The site on PAAR presents a mixed chemical problem: a binder must cover nonpolar methionine, valine, isoleucine and proline side chains, spread over strands and loops, while accommodating a lysine, a histidine and polar backbone groups among them. All structures and binding effects described here come from computation, and none has been measured experimentally.

Target sequence: MSSRPVIQGRAQILIGDTTSHGGVVISGSPTTTVEGRPIARVGDMVTCPLCKPHVFPIIEGLGAFTDNYMAVALHGHKIGCGATLIASSNSREE

Starting nanobody (VHH) sequence: QLQLVETGGGLVKPGGSLRLSCVVSGFTSSNAVSAWVRQAPGKELEWVSTILPNYGITYYEDSVRGRFTISTDNAKNTLYLQMSSLKPEDTAVYYCAREDVDSGSGPFGYGPWGQGTQVTVSS

This is the structural model for those sequences.
């Protein structure tokens, strides 16, 4: 069973992953997938049930690793409302 | 360059209805998130509604839920806000905002939003 990529000790974030506020990543790479799910990058959109306007971009990523000019987002990176991204429990670390 | 033009505002009595339109030009993506925000005199910007049409998702501020409906017409690059049961507290300049979901560059920020359209609810 394939594992989610880990970069510098942090799992890569994909569409469908959640946030510390209960939000969900809804957009990602047009080209690059992991486990059949697009990878998330700075600028990709995330919902948030708690913070208006309920949609925020990912604002933190690892600048050394880009996908289509956008820095790859990892576990613990932040979205515009301050929530942190959480790699799904469906990953190998279970 | 992205340009947003809001229309449809006016003076209306309490309980009345208006439909606001926002025509988008300089459009670059078929997958966008759009929103309406408003600013009452002397107040900060207040978020009203958000739509993600490709995901079938809409959100509404509690004070407008059930009275306002956000929608889009992709063929016309137009965002709408159907407002009904209008109240004096809905008086504001209404602005639309838009970002590309697939290559977004940040939160809904400080413009460039359009000139806005004035809605005045008064007897």
């Amino acid at each position: 069973m394939s594992s989610r990529p880990v970069i510098q000790g942090r799992a890569q974030i994909l569409i469908g992953d959640t946030t510390s506020h209960g939000g969900v990543v809804i957009s990602g790479s047009p080209t690059t997938t992991v486990e059949g799910r697009p990878i998330a990058r700075v600028g990709d959109m995330v919902t948030c049930p708690l913070c208006k306007p309920h949609v925020f971009p990912i604002i933190e990523g690892l600048g050394a690793f880009t996908d289509n000019y956008m820095a790859v987002a990892l576990h613990g990176h932040k979205i515009g409302c301050g929530a942190t991204l959480i790699a799904s429990s469906n990953s190998r670390e279970e | 360059q992205l340009q947003l033009v809001e229309t449809g505002g006016g003076l209306v009595k309490p309980g009345g209805s208006l439909r606001l339109s926002c025509v988008v030009s300089g459009f670059t993506s078929s997958n966008a998130v759009s929103a309406w925000v408003r600013q009452a005199p002397g107040k900060e910007l207040e978020w009203v509604s958000t739509i993600l049409p490709n995901y079938g998702i809409t959100y509404y501020e509690d004070s407008v839920r059930g009275r306002f409906t956000i929608s889009t017409d992709n063929a016309k690059n137009t965002l709408y806000l159907q407002m009904s049961s209008l109240k004096p507290e809905d008086t504001a300049v209404y602005y639309c905002a838009r970002e590309d979901v697939d290559s977004g560059s940040g939160p809904f920020g400080y413009g460039p939003w359009g000139q806005g359209t004035q809605v005045t609810v008064s007897s």

Numbering is sequential along each chain and follows no antibody scheme. Target residues are marked as such, and all others belong to the nanobody. Each mutant is made from and compared with the template, the best design so far.

In the starting model, framework W47 lies against target K52, P53 and H54, and E61 forms a salt bridge with that lysine. In CDR2, T50 and Y55 hydrogen-bond to the backbone of target P53 and I26, respectively, while Y59 rests on target H54. L52 and the CDR1 residue V33 meet target V55. From CDR3, E99 and V101 contact target M45, P107 contacts target P57, and F108 contacts target P53.

The I57V+S103G mutant should bind the target far less avidly than the template. Neither I57 in CDR2 nor S103 in CDR3 has a persistent target contact, yet the mutant cannot be placed reliably on PAAR. The contacts do not explain this loss, and the template is kept.

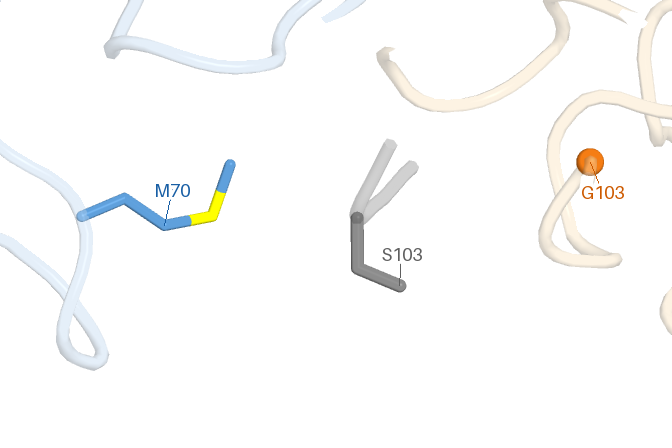
S103G is shown near target M70, with the mutant overlaid on the template's pose (in close-ups, old side chains are gray, new ones orange and target residues blue). These views use one predicted model apiece and draw its polar contacts as dashes; the text counts only contacts that most of the models share.

In the presence of L52F+G104R, predicted binding appears greatly diminished. L52 in CDR2 sits against target V55, and G104 in CDR3 grazes target G43, M45 and M70. The mutant has no well-defined binding mode and is set aside. Both replacements add bulk close to the target, so crowding at either position is a plausible cause.

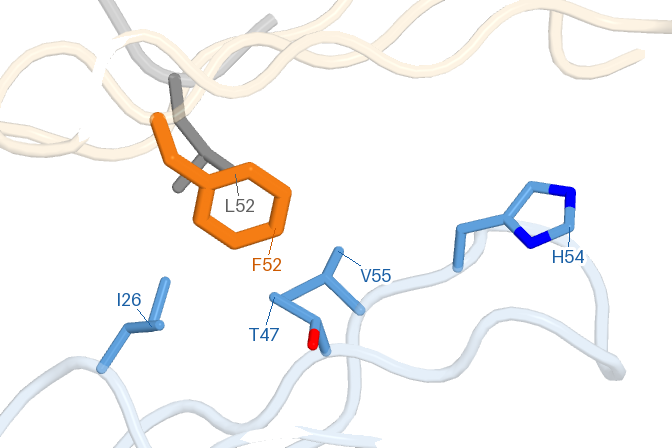
L52F is shown with target I26, T47, H54 and V55.

Binding after Y59R+G104A is predicted to be reduced. Arginine replaces the CDR2 aromatic ring that rests on target H54 with a flexible, charged chain, and alanine adds a methyl group where CDR3 skims the target. The resulting model is too uncertain to assign new contacts. Either mutation could be responsible, and neither is retained.

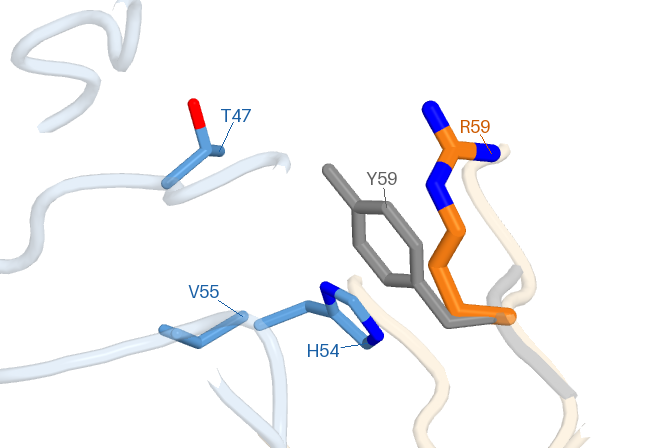
Y59R is overlaid on the template's pose beside target T47, H54 and V55.

The computed binding outlook for D102S+Y110G is strongly negative. In the template's CDR3, D102 only brushes target S27 and G28, and Y110 has no regular partner on PAAR. The mutant settles into no dependable position and is dropped. Such sparse contacts do not account for the result, although a glycine in place of tyrosine might loosen the loop.

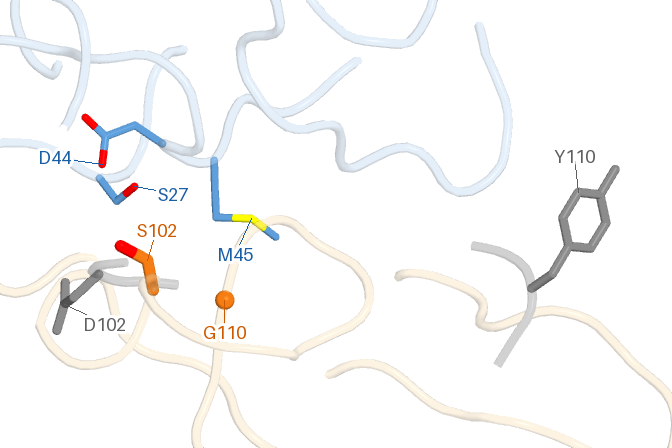
D102S+Y110G is shown with target S27, D44 and M45.

With S105G+G109E, modelled binding comes out stronger than for the template. Neither CDR3 position engages the target consistently beforehand. Afterwards, G105 lightly touches target G43 and M45, while E109 still makes no lasting contact. Removing the serine side chain may let the loop approach the target strand, but the two effects are not separated. This mutant becomes the template.

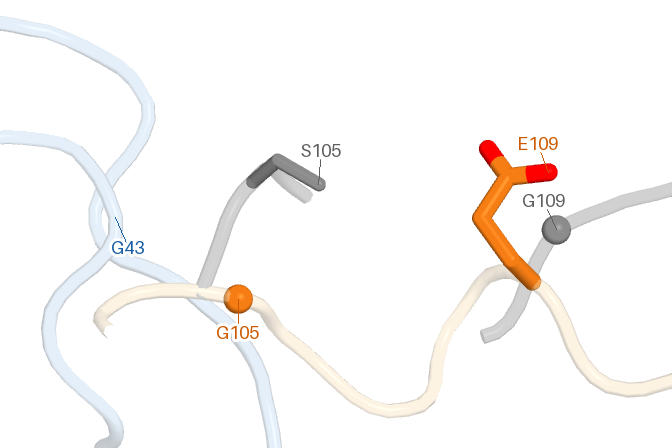
S105G+G109E is shown with target G43.

The I57L+E99Q mutant is expected to bind more avidly than the template. Position 57 in CDR2 grazes target T47 with either side chain. E99 in CDR3 has no stable contact in the current template, whereas Q99 lies against target M45. Elsewhere, G105 gains a backbone-to-backbone hydrogen bond with target G43, and L52 loses its contact with target V55. A neutral amide is generally cheaper than a carboxylate to bury beside methionine, which may contribute to the gain. Both mutations are carried forward.

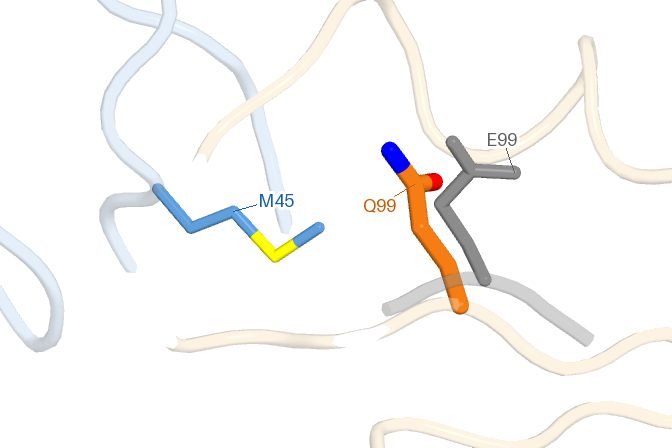
E99Q is shown with target M45.

In the presence of Q99E+G105S, computed binding appears diminished. On restoring these starting CDR3 residues, position 99 keeps only a glancing contact with target M45, and the hydrogen bond from position 105 to target G43 gives way to a light touch. Contacts gained by L52 with target V55 and by P107 with target M45 apparently do not compensate. The result supports Q99 and G105 as a pair, and both stay in the template.

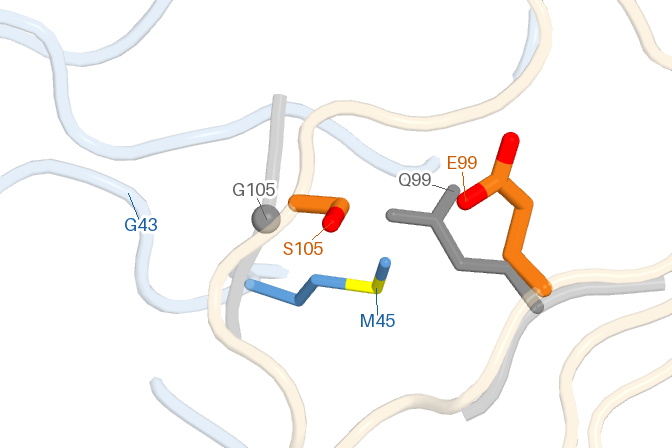
Q99E+G105S is shown with target G43 and M45.

Predicted binding after Y59V+G104H is sharply reduced. Valine lacks the broad ring that Y59 lays on target H54, and histidine adds bulk where G104 passes close to target G43 and D44. No reliable complex emerges, so lost packing in CDR2 and crowding in CDR3 both remain possible explanations. The template is unchanged.

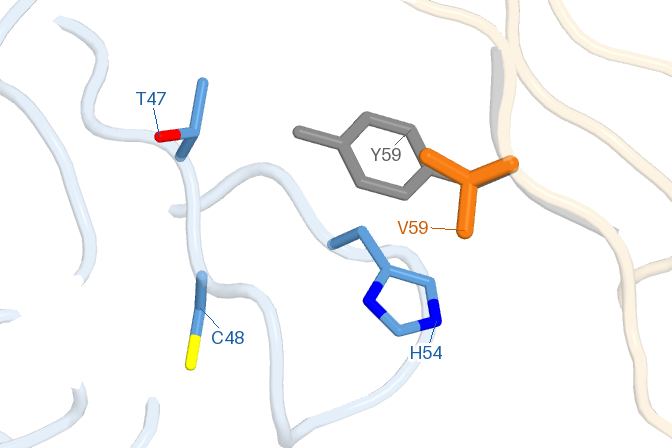
Y59V is overlaid on the template's pose beside target T47, C48 and H54.

For T50L+F108M, the modelled binding outlook is strongly negative. T50 in CDR2 hydrogen-bonds to the backbone of target P53, and F108 in CDR3 has only a marginal contact with target V55 in this template. The mutant's placement is unresolved, and it is not pursued. A leucine side chain cannot supply threonine's hydrogen bond, which suggests a cause, though loss of the aromatic ring at 108 may also matter.

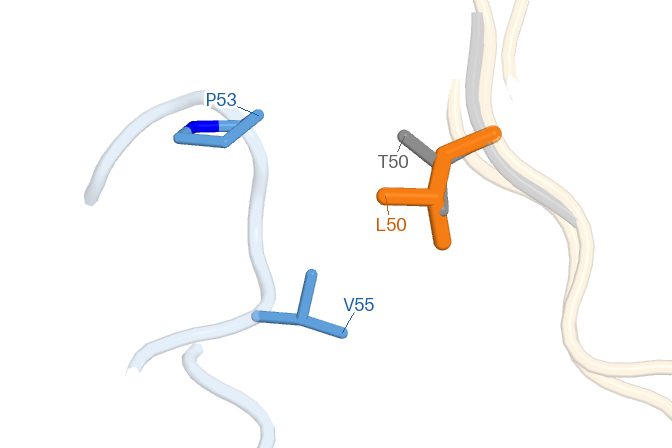
T50L is overlaid on the template's pose beside target P53 and V55.

With T58I+P107L, predicted binding comes out stronger than for the template. Position 58 in CDR2 has no consistent target contact before or after. In CDR3, P107 rests on target P57, whereas L107 lies against target V55. V33 also gains contact with target V55, and F108 with target P53, while L52 leaves target I26. Leucine's longer reach and freer backbone may help the loop cover this nonpolar patch. Both mutations enter the template.

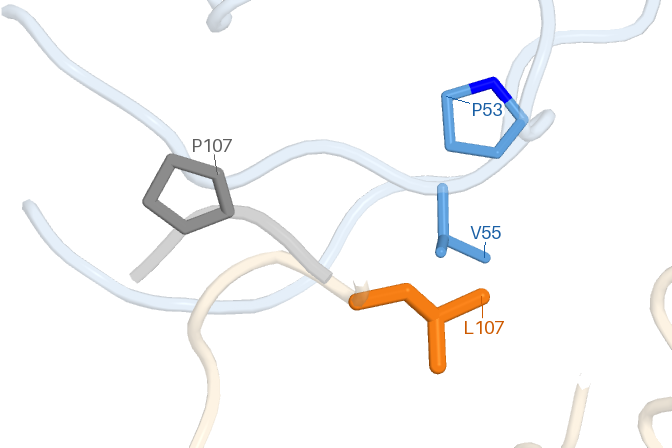
P107L is shown with target P53 and V55, with the earlier binder overlaid on the mutant's pose.

The L57I+L107P mutant is predicted to bind far less avidly than the template. Position 57 still skims target T47, but the restored proline finds no stable partner, and both it and V33 lose contact with target V55. L52 returns to target I26. Because I58 is still present, it evidently cannot sustain the previous gain against these reversions. The contacts point to position 107, without excluding an effect at 57, and both leucines are kept.

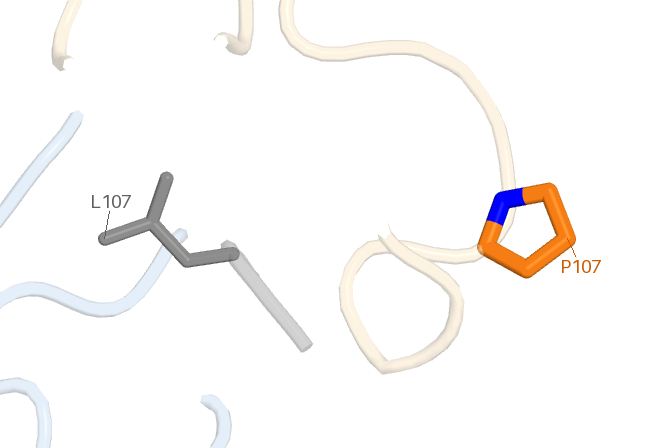
L107P is shown with the earlier binder overlaid on the mutant's pose and no target residue near enough to draw.

In the presence of Y59L+V101L, modelled binding appears greatly diminished. V101 in CDR3 fits against target I26 and M45 and makes a backbone hydrogen bond to target S27, while Y59 covers target H54. The mutant cannot be positioned with any certainty and is discarded. A longer side chain may disturb the fit at 101, but the simultaneous loss of the ring at 59 prevents a firm assignment.

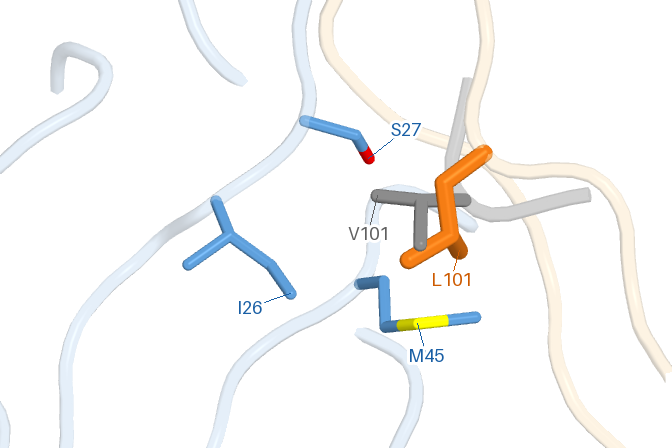
V101L is overlaid on the template's pose beside target I26, S27 and M45.

Binding after L57S+Y59N is expected to be reduced. S57 loses leucine's slight contact with target T47, N59 still lies against target H54, and L52 picks up target I26. Contact with the histidine therefore does not require a ring, although two smaller, polar side chains in CDR2 probably bury less nonpolar surface. The template keeps L57 and Y59.

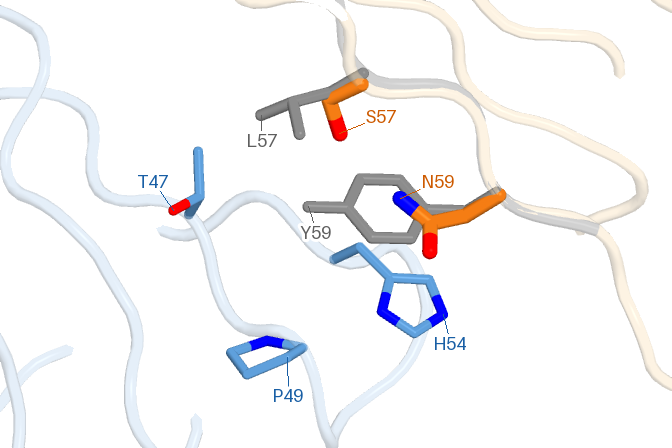
L57S+Y59N is shown with target T47, P49 and H54.

The predicted binding outlook for L107F+F108L+Y110S is positive. Within CDR3, F107 spans target P53 and V55, where leucine reaches only the valine. L108 maintains the contact with target P53, and position 110 has no persistent contact as either residue. L52 gains target I26, and V33 loses target V55. Broader coverage by the ring at 107 is a reasonable explanation, though no mutation is isolated. All three are carried forward.

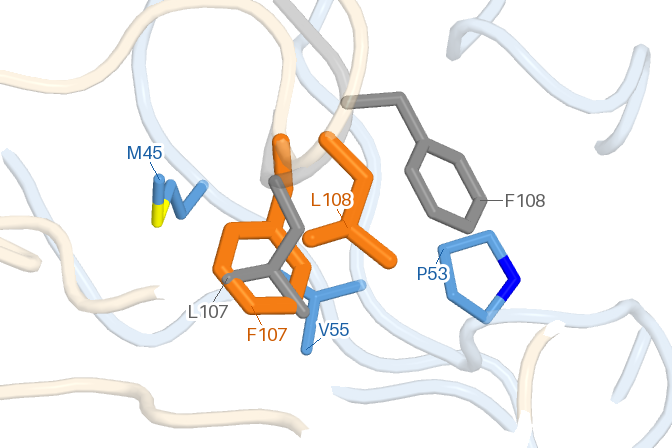
L107F+F108L is shown with target M45, P53 and V55.

With Q99G+D102Y, computed binding comes out much weaker than for the template. G99 gives up glutamine's contact with target M45, and the faint contact at 102 moves from target S27 to target P57. The nanobody shifts on the site: Y55 meets target M45 and L57 meets target I26, but that isoleucine loses its contacts with L52 and V101 and its backbone hydrogen bond with Y55. A gap at 99 or added bulk at 102 could drive the rearrangement. Neither CDR3 mutation is adopted.

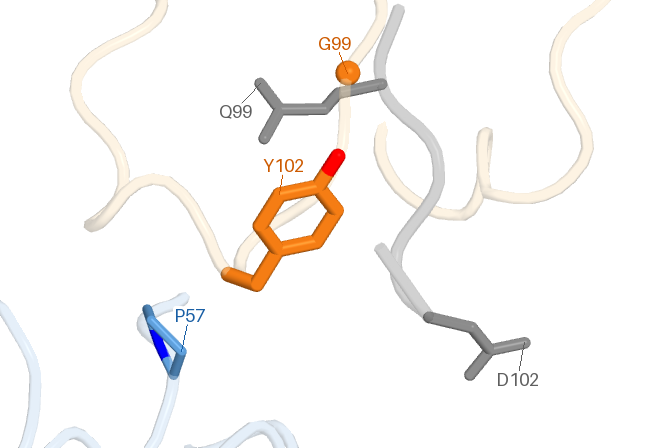
Q99G+D102Y is shown with target P57, with the earlier binder overlaid on the mutant's pose.

The L52I+G105A mutant should, by prediction, bind far less avidly than the template. I52 preserves the CDR2 contacts with target I26 and V55. In CDR3, A105 loses the backbone hydrogen bond to target G43 and merely brushes target M45, which also loses its contacts with V33 and Q99. Serine at 105 likewise lacks this bond, suggesting that even a small side chain hinders the approach to the strand, although L52I may share the cost. The template stands.

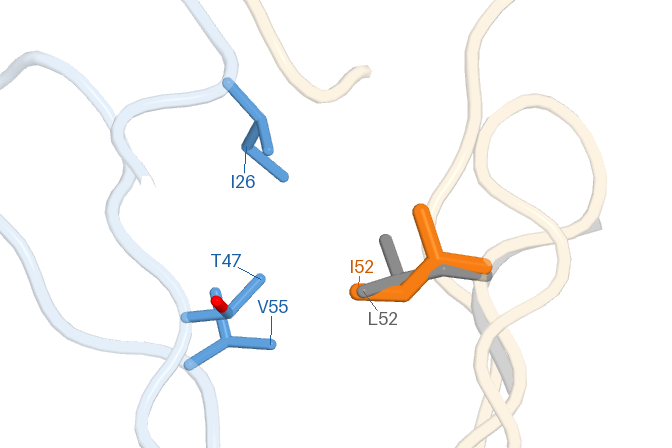
L52I is shown with target I26, T47 and V55.

The best design overall is thus the template obtained with L107F+F108L+Y110S. Relative to the start it carries I57L+T58I+E99Q+S105G+P107F+F108L+G109E+Y110S. Its predicted binding is far better, and its interface is modelled with confidence.

Final sequence: QLQLVETGGGLVKPGGSLRLSCVVSGFTSSNAVSAWVRQAPGKELEWVSTILPNYGLIYYEDSVRGRFTISTDNAKNTLYLQMSSLKPEDTAVYYCARQDVDSGGGFLESGPWGQGTQVTVSS

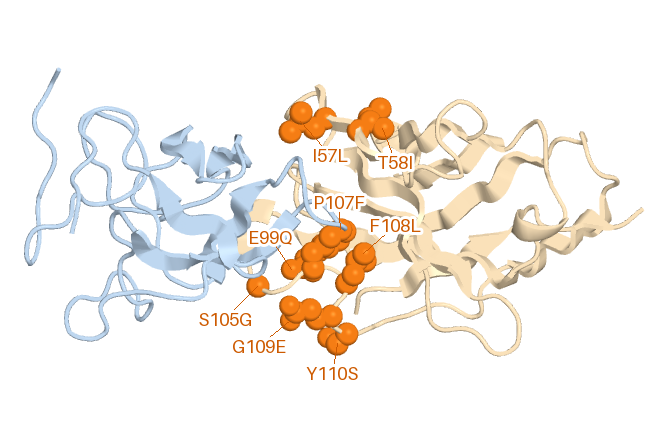
The whole final complex is shown with the target in pale blue, the nanobody in pale orange and side chains that differ from the start as orange spheres.

The predictions favor a binder that covers PAAR's nonpolar side chains while hydrogen-bonding to the adjacent backbone. Aromatic F107 and aliphatic L108 and L52 cover the patch formed by target P53 and V55. Neutral Q99 joins V33 and V101 on target M45, and L52, Y55 and V101 meet target I26. Aromatic W47 and Y59 lie along the target loop from K52 to H54, with acidic E61 pairing with the lysine. Hydrogen bonds link T50 to target P53, Y55 to target I26, V101 to target S27 and G105 to target G43, the last seen only with glycine at 105.

Because every mutant combines changes, the features to avoid are inferences. The predictions disfavor a side chain at 104 or 105, glutamate or glycine at 99, proline at 107, leucine at 50 or 101, and the tested replacements of L52 and Y59. They favor glycines where CDR3 runs close to the target strand and a large nonpolar side chain where it reaches target P53 and V55.